# Design review: an antibody Fv against a Caulobacter VCBS repeat-containing protein

Target, a VCBS repeat-containing protein from Caulobacter: MSLFLALLVSAILPGPISGDFDHDGKTDTARIHRAGDGGYVLEISRGAAPGAPARIDLGRSAPNYMVPAENGGVVATVCGKGLGAKTDPCPRASVQVTRGDLLLGASEASEAVLIWDGQTFRQDWLSD

Starting Fv, numbered sequentially along each chain: VH: QVQLVQSGAEVKKPGSSVKVSCKASGGTFSELRIHWVRQAPGQGLEWMGIIGVAKQKTYYNQRFKGRVTITADESTSTAYMELSSLRSEDTAVYYCARAVDLGISYNVLDVWGQGTLVTVSS VL: DIVMTQTPLSLSVTPGQPASISCRSSQSLLLSYGINFLHWYLQKPGQSPQLLIYEASNRFSGVPDRFSGSGSGTDFTLKISRVEAEDVGVYYCMQMLGAPYTFGQGTKLEIK

Co-folded model of the target and the binder:
């Protein structure tokens, strides 16, 4: 692939998706957009609370996929594997992924899951 | 060797706030992860939250519904826990403890402060 | 939340005799590399908790070898091979797999 084609492919953000990300039976919508400071924000509009969307700061790395989890299970987090910065807290060494939970990340780099805890969507890193 | 020394006992009225301090000595404060745990009289232990000092990153037990705030001041090597909207049920001994990296586990609590009794009464 | 259940809640032991404390979690604490995110603490009368065992079976520095931990997944045991007077206090298991981190109810050990 030529250098020009590789640059064009890397600029694409994943489009909005719908699903049941809080598992309440109502359709939710997830969308990634660029913030004014050059970072990225994930916005989740819950079907149960459409006027109060959740916003999650994704930092400055552009995600290139956003998909529902195809399978559930217990998954170790980055810190649960003994990885990551040792000065950072490790609030969860593992997470219970439920089918349909929102996954996002950059291929061959990082992946995070968003899990509804009854009040907020928690972001947990599964790879780095 | 790291030591954690906490502020003294406090008596508070319902609806007020309390801020308990935890001064670290020994070691490098910016490398610490500090937990807060409380114990009501005659009861077991209840985890409240954690701060990683380097990035000031916090995680809280949602049972406190945003009433708890944990901070750290690198200039004084002191962590703080503030509990607001106090109720009589918040009467407890409040402990700080540092996390140490043993094996794979990040959050093994090897050094504990002496505890701070907070009494909430009218 | 992960519920931690200890049995017994109270234990009275003749000095020199063994003691055994059970801890059960509502979900598996076993994760990467065969590691259980389960720790044991002792709170002696009037003192702060102190670490005894980390990752189910590893004695912390300075802990006498009469203390041992075993178990995996959801069922864990703390054993004291010969109880001494200094072992009195309340023993807690604690899961640190996920916040909120939770303790068992505690097991009070007394000398009879």

All structures and effects on binding described here were computed predictions, not measurements.

## Light-chain CDR3 and the surrounding loops

The predicted grip of the light-chain Gly98Tyr mutant on the target loosened. Gly98 had only grazed target Pro91 and Arg92, and the mutant could not be placed reliably. A bulky ring may have been hard to accommodate there.

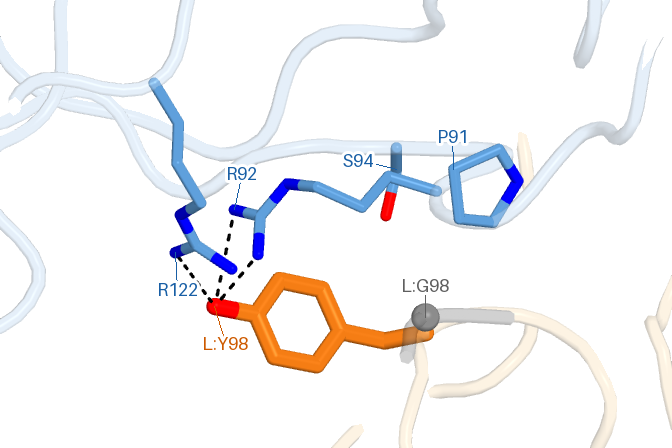
Light-chain Gly98Tyr near target Pro91, Arg92 and Ser94, with the old side chain gray, the new one orange and target residues blue. Throughout, dashed lines are the polar contacts of just the one model drawn; the discussion ignores those that don't recur across predictions.

With heavy-chain Gly52Ala and light-chain Tyr33Asp, engagement was predicted to be severely impaired. Gly52 had brushed target Thr87 and Pro89, while Tyr33 had rested against target Lys81. No dependable structure emerged, so crowding by the new methyl group and loss of the ring both remained possible causes.

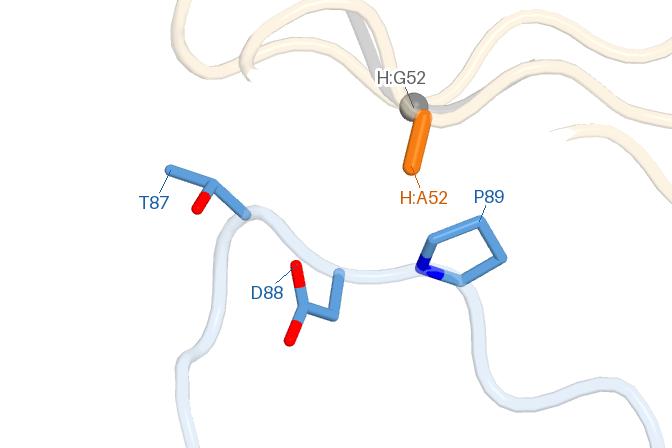
Heavy-chain Gly52Ala, overlaid on the parent's pose, near target Thr87, Asp88 and Pro89.

For predicted binding, heavy-chain Lys55Asn with light-chain Phe37Glu was highly detrimental. Lys55 had formed a salt bridge with target Asp88, and Phe37 had covered target Ala93. The mutant's position was uncertain, and losing either the charge pair or the nonpolar contact could have hurt.

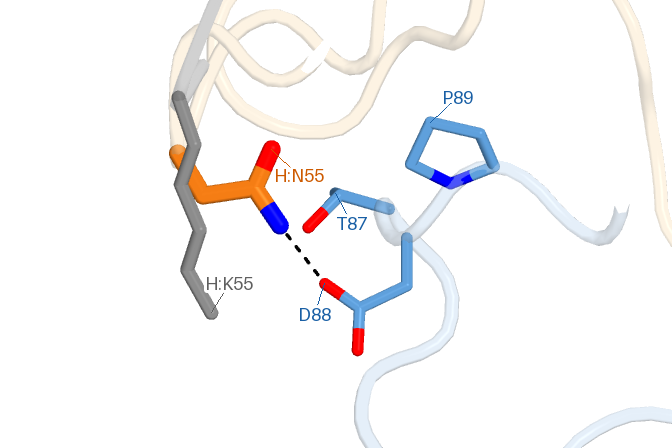
Heavy-chain Lys55Asn beside target Thr87, Asp88 and Pro89.

The mutant combining light-chain Gly98Glu and Ala99Trp showed greatly reduced computed binding. Next to the lightly engaged Gly98, Ala99 had sat against target Pro91 and shared a backbone hydrogen bond with it. Tryptophan may have prevented that close approach, but there was no trustworthy pose to confirm it.

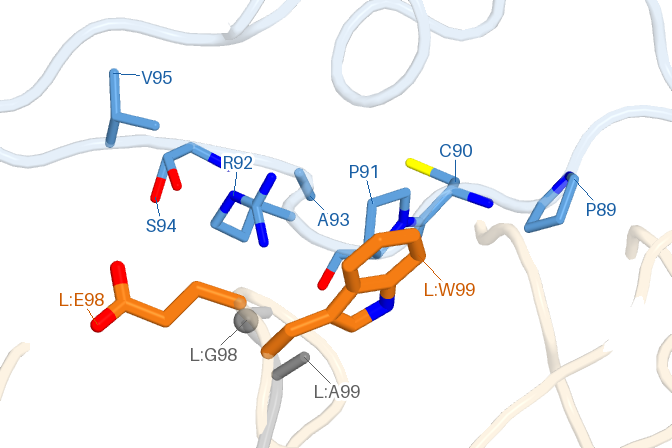
Light-chain Gly98Glu and Ala99Trp, overlaid on the parent's pose, along target Pro89 to Val95.

Light-chain Tyr101Ile had essentially no effect on predicted binding. Tyrosine had touched target Pro91 and hydrogen-bonded to the backbone of Cys90 and Pro91, whereas isoleucine made no lasting contact. Light-chain Leu31 also traded target Ser94 for Gly80. The tyrosine's hydrogen bonds appeared dispensable, and the starting design remained the parent.

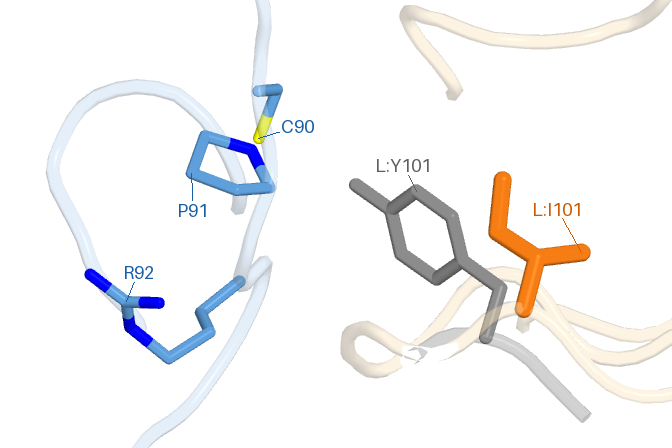
Light-chain Tyr101Ile beside target Cys90, Pro91 and Arg92.

## Heavy-chain contacts along the target loop

When heavy-chain Ile50Glu was applied, modelled binding weakened sharply. Isoleucine had lain against target Pro89, and the mutant gave no reliable complex. A carboxylate, which is costly to remove from water, probably made a poor partner for the nonpolar proline ring.

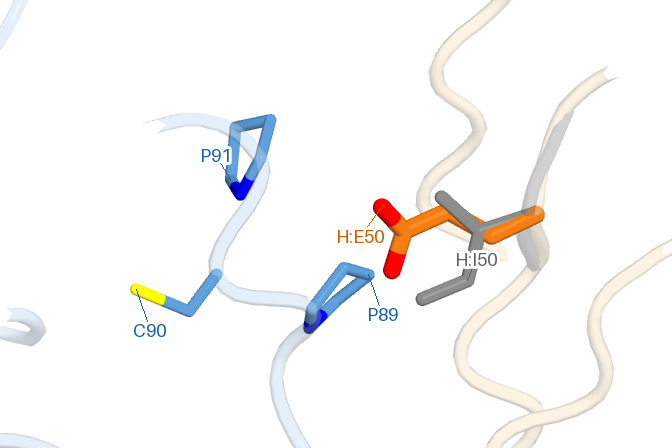
Heavy-chain Ile50Glu, overlaid on the parent's pose, near target Pro89, Cys90 and Pro91.

With heavy-chain Glu31Asp and Ile104Gly, the predicted grip slackened. Glu31 had contacted target Thr87, and Ile104 had contacted target Lys81. Shortening either side chain could have cost packing, but the mutant's placement was too uncertain to tell.

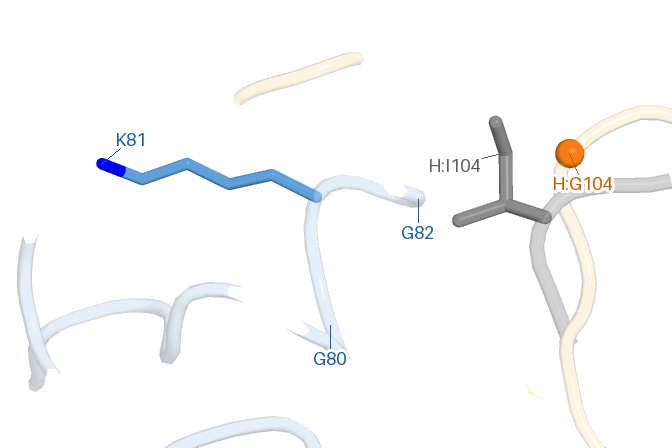
Heavy-chain Ile104Gly near target Gly80, Lys81 and Gly82.

Once the binder took on heavy-chain Arg33Tyr and light-chain Leu97Ile, its expected engagement was badly impaired. Arg33 had hydrogen-bonded to the backbone of target Lys86 and stretched along Thr87, Asp88 and Pro89. Leu97 had paired its backbone with that of target Ala93. Losing arginine's reach was a plausible cause, though the changes were not separated and no credible pose was found. The parent was still the starting design.

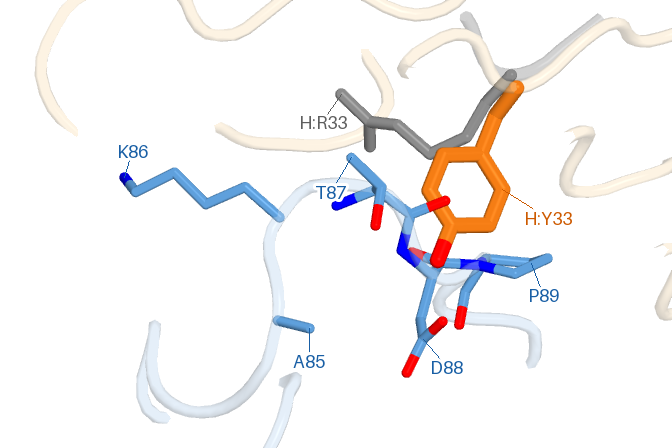
Heavy-chain Arg33Tyr, overlaid on the parent's pose, along target Ala85 to Pro89.

## The light chain around target Ala93

As far as predicted binding went, light-chain Met96Val with Gly98Glu was beneficial, and this mutant became the parent. Met96 had skimmed target Ala93, while valine made no consistent contact. Glu98 kept glycine's faint contacts with target Pro91 and Arg92 and just reached Ser94, and heavy-chain Tyr106 lost target Gly82. These small shifts did not explain the gain, and neither change could be credited alone. Tolerance of Glu98 here did suggest that Trp99 had caused the earlier loss.

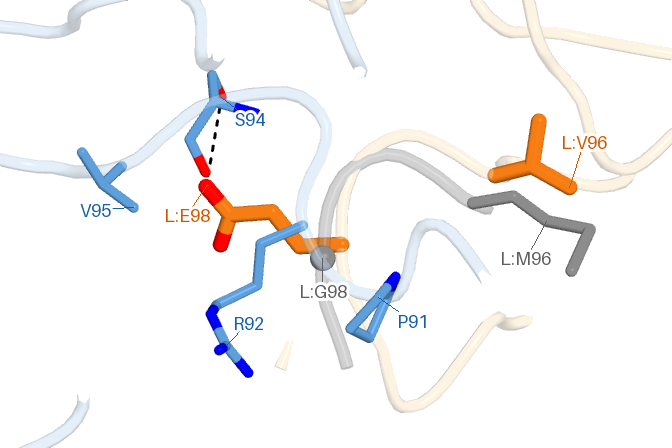
Light-chain Met96Val and Gly98Glu with target Pro91, Arg92, Ser94 and Val95.

The light-chain Phe37Asn mutant showed reduced binding in the prediction. The parent's ring had covered target Gly80 and Ala93, but asparagine scarcely reached Ala93. Heavy-chain Lys55 lost its packing against target Asp88, as did light-chain Ser32 against target Lys81. New contacts from heavy-chain Tyr106 apparently could not make up the difference.

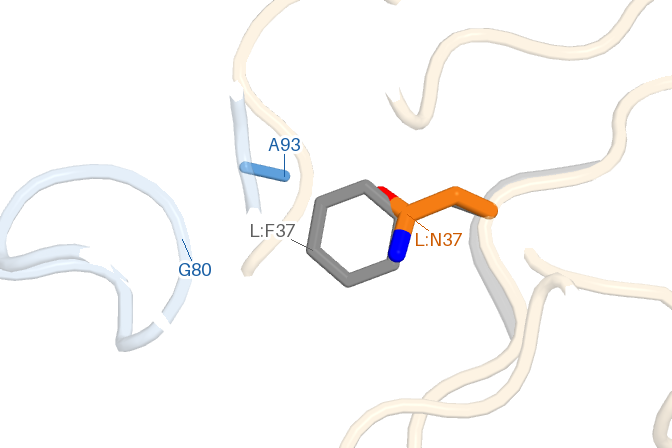
Light-chain Phe37Asn beside target Gly80 and Ala93.

Light-chain Phe37Tyr was computed to be unfavorable. Tyrosine kept the contact with target Ala93 and added a hydrogen bond to the Gly80 backbone, while heavy-chain Lys55 again lost packing against target Asp88. Accommodating the hydroxyl may have cost more than its bond returned, and Phe37 stayed.

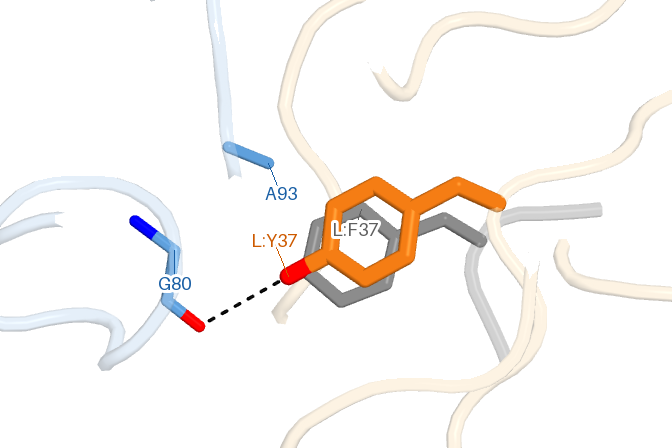
Light-chain Phe37Tyr beside target Gly80 and Ala93.

## Beside the target's prolines

With heavy-chain Ile50Leu applied, the hold on the target was expected to weaken. Both isomers lay against target Pro89, and heavy-chain Tyr106 gained a hydrogen bond to the backbone of target Ala85, so the contacts did not account for the loss. Together with the glutamate result, it suggested that shape mattered here as well as nonpolar character.

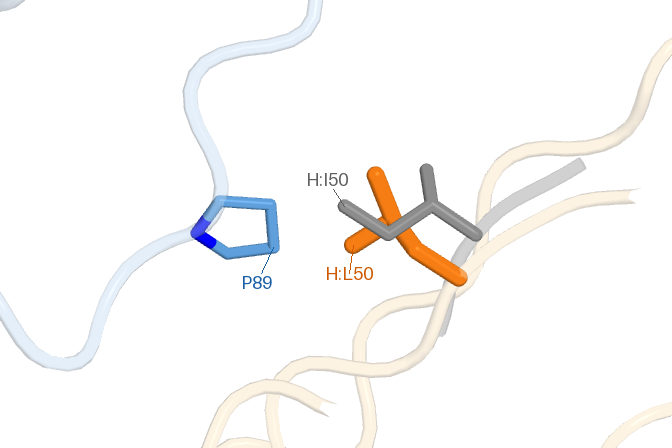
Heavy-chain Ile50Leu beside target Pro89.

The modelled grip of the light-chain Tyr101Phe mutant tightened, and the change was carried forward. A hydrogen bond to the backbone of target Cys90 gave way to packing against Pro91. Heavy-chain Tyr106 gained contact with target Gly82 and hydrogen bonds to the Leu83 and Ala85 backbone, while light-chain Ser32 lost target Lys81. Since isoleucine had been neutral in the earlier parent, the benefit probably came from keeping a ring against proline while shedding the hydroxyl.

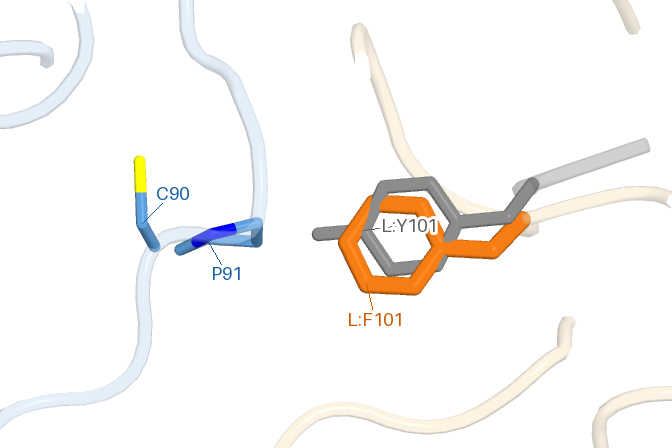
Light-chain Tyr101Phe beside target Cys90 and Pro91.

## Heavy-chain CDR3

With heavy-chain Tyr106Phe and Asn107Tyr, predicted engagement was greatly impaired. Phe106 still touched target Cys79 and Gly82, but lost packing against Ala85, Lys86 and Cys90 and hydrogen bonds to the backbone from Leu83 to Ala85. Tyr107 retained asparagine's bond to the target Cys90 backbone and added packing against Pro89 and Cys90. Heavy-chain Glu31, Arg33 and Tyr59 lost contact with target Thr87, Asp88 and Pro89, respectively, although Tyr59 gained a hydrogen bond to target Arg92. The larger residue at 107 may have displaced the loop.

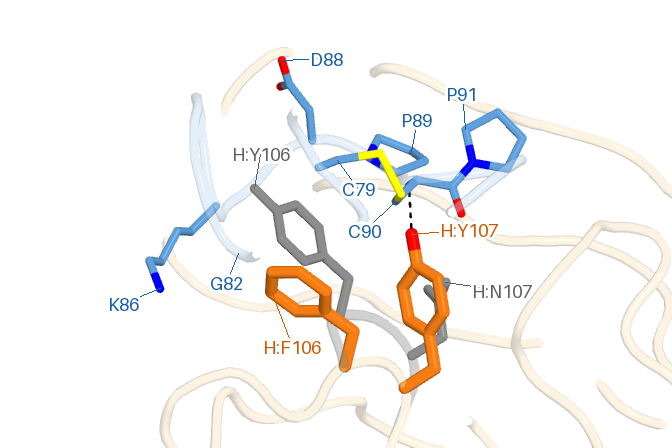
Heavy-chain Tyr106Phe and Asn107Tyr with target Cys79, Gly82, Lys86, Pro89 and Cys90.

In terms of computed binding, heavy-chain Tyr106Val with light-chain Leu31Ile was roughly neutral, and the parent was kept. Of tyrosine's broad contacts, valine retained only target Cys90. Ile31 merely brushed target Ala76, Gly80, Ala93 and Ser94, where leucine had packed. The contacts did not explain this tolerance, but it pointed toward Asn107Tyr as the likelier problem in the preceding mutant.

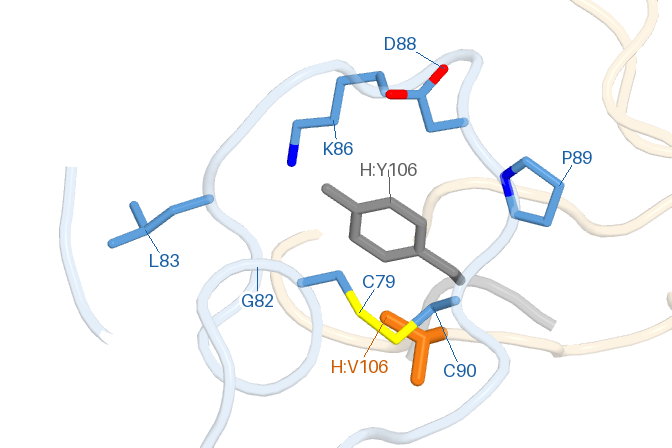
Heavy-chain Tyr106Val with target Cys79, Gly82, Leu83, Lys86 and Cys90.

The heavy-chain Asp101Ile mutant showed improved predicted binding and became the parent. Both residues lay against target Lys86, but aspartate's original salt bridge was already absent in the previous parent. Isoleucine may have better suited the lysine's hydrocarbon stem. Heavy-chain Arg33 gained packing against target Pro89, heavy-chain Tyr106 reached target Gly84, and heavy-chain Asn107 bonded to the target Pro89 backbone. Meanwhile, heavy-chain Glu31 lost target Thr87, and heavy-chain Lys55 and Lys57 lost their salt bridges to target Asp88.

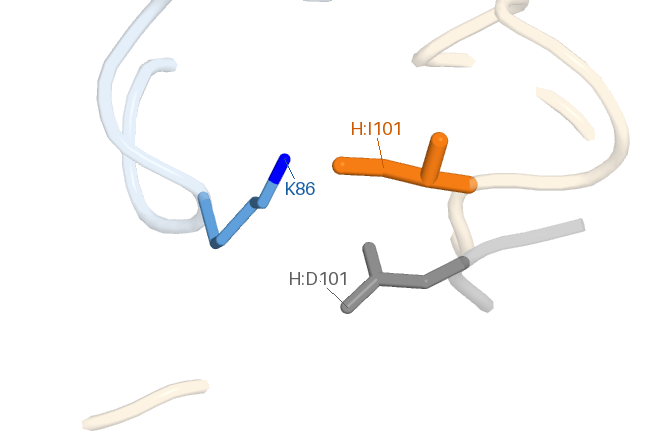
Heavy-chain Asp101Ile beside target Lys86.

## The interface as a whole

The best design carried heavy-chain Asp101Ile and light-chain Met96Val, Gly98Glu and Tyr101Phe. It was predicted to bind far better than the start, with moderate confidence in the modelled interface.

Its sequence: VH: QVQLVQSGAEVKKPGSSVKVSCKASGGTFSELRIHWVRQAPGQGLEWMGIIGVAKQKTYYNQRFKGRVTITADESTSTAYMELSSLRSEDTAVYYCARAVILGISYNVLDVWGQGTLVTVSS VL: DIVMTQTPLSLSVTPGQPASISCRSSQSLLLSYGINFLHWYLQKPGQSPQLLIYEASNRFSGVPDRFSGSGSGTDFTLKISRVEAEDVGVYYCMQVLEAPFTFGQGTKLEIK

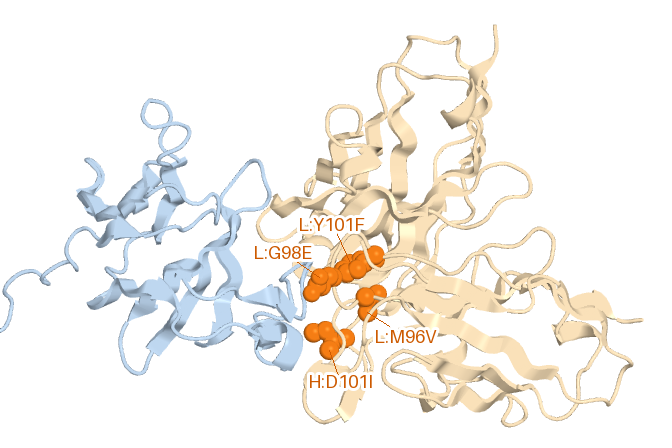
The final complex, with the target pale blue, the binder pale orange and side chains that differ from the start as orange spheres.

The predictions favored a binder that followed the target from Cys79 to Ser94, using nonpolar packing and hydrogen bonds to its backbone. In the heavy chain, they preferred isoleucine at 50 against target Pro89 and at 101 against target Lys86. In the light chain, they preferred phenylalanine at 37 against target Gly80 and Ala93 and at 101 against target Pro91. Light-chain Val96 and Glu98 were favored as a pair.

Heavy-chain Arg33 and Asn107 and the small light-chain Ala99 all bonded to the target backbone and seemed worth keeping, though that evidence came only from paired changes. Heavy-chain Tyr106 made broad contact yet appeared replaceable, and the salt bridges to target Asp88 were not required in the best design.

The predictions disfavored glutamate or leucine at heavy-chain 50, asparagine or tyrosine at light-chain 37, and large aromatics at light-chain 98 and probably 99. At light-chain 37 and 101, they favored a plain ring over one with a hydrogen-bonding hydroxyl.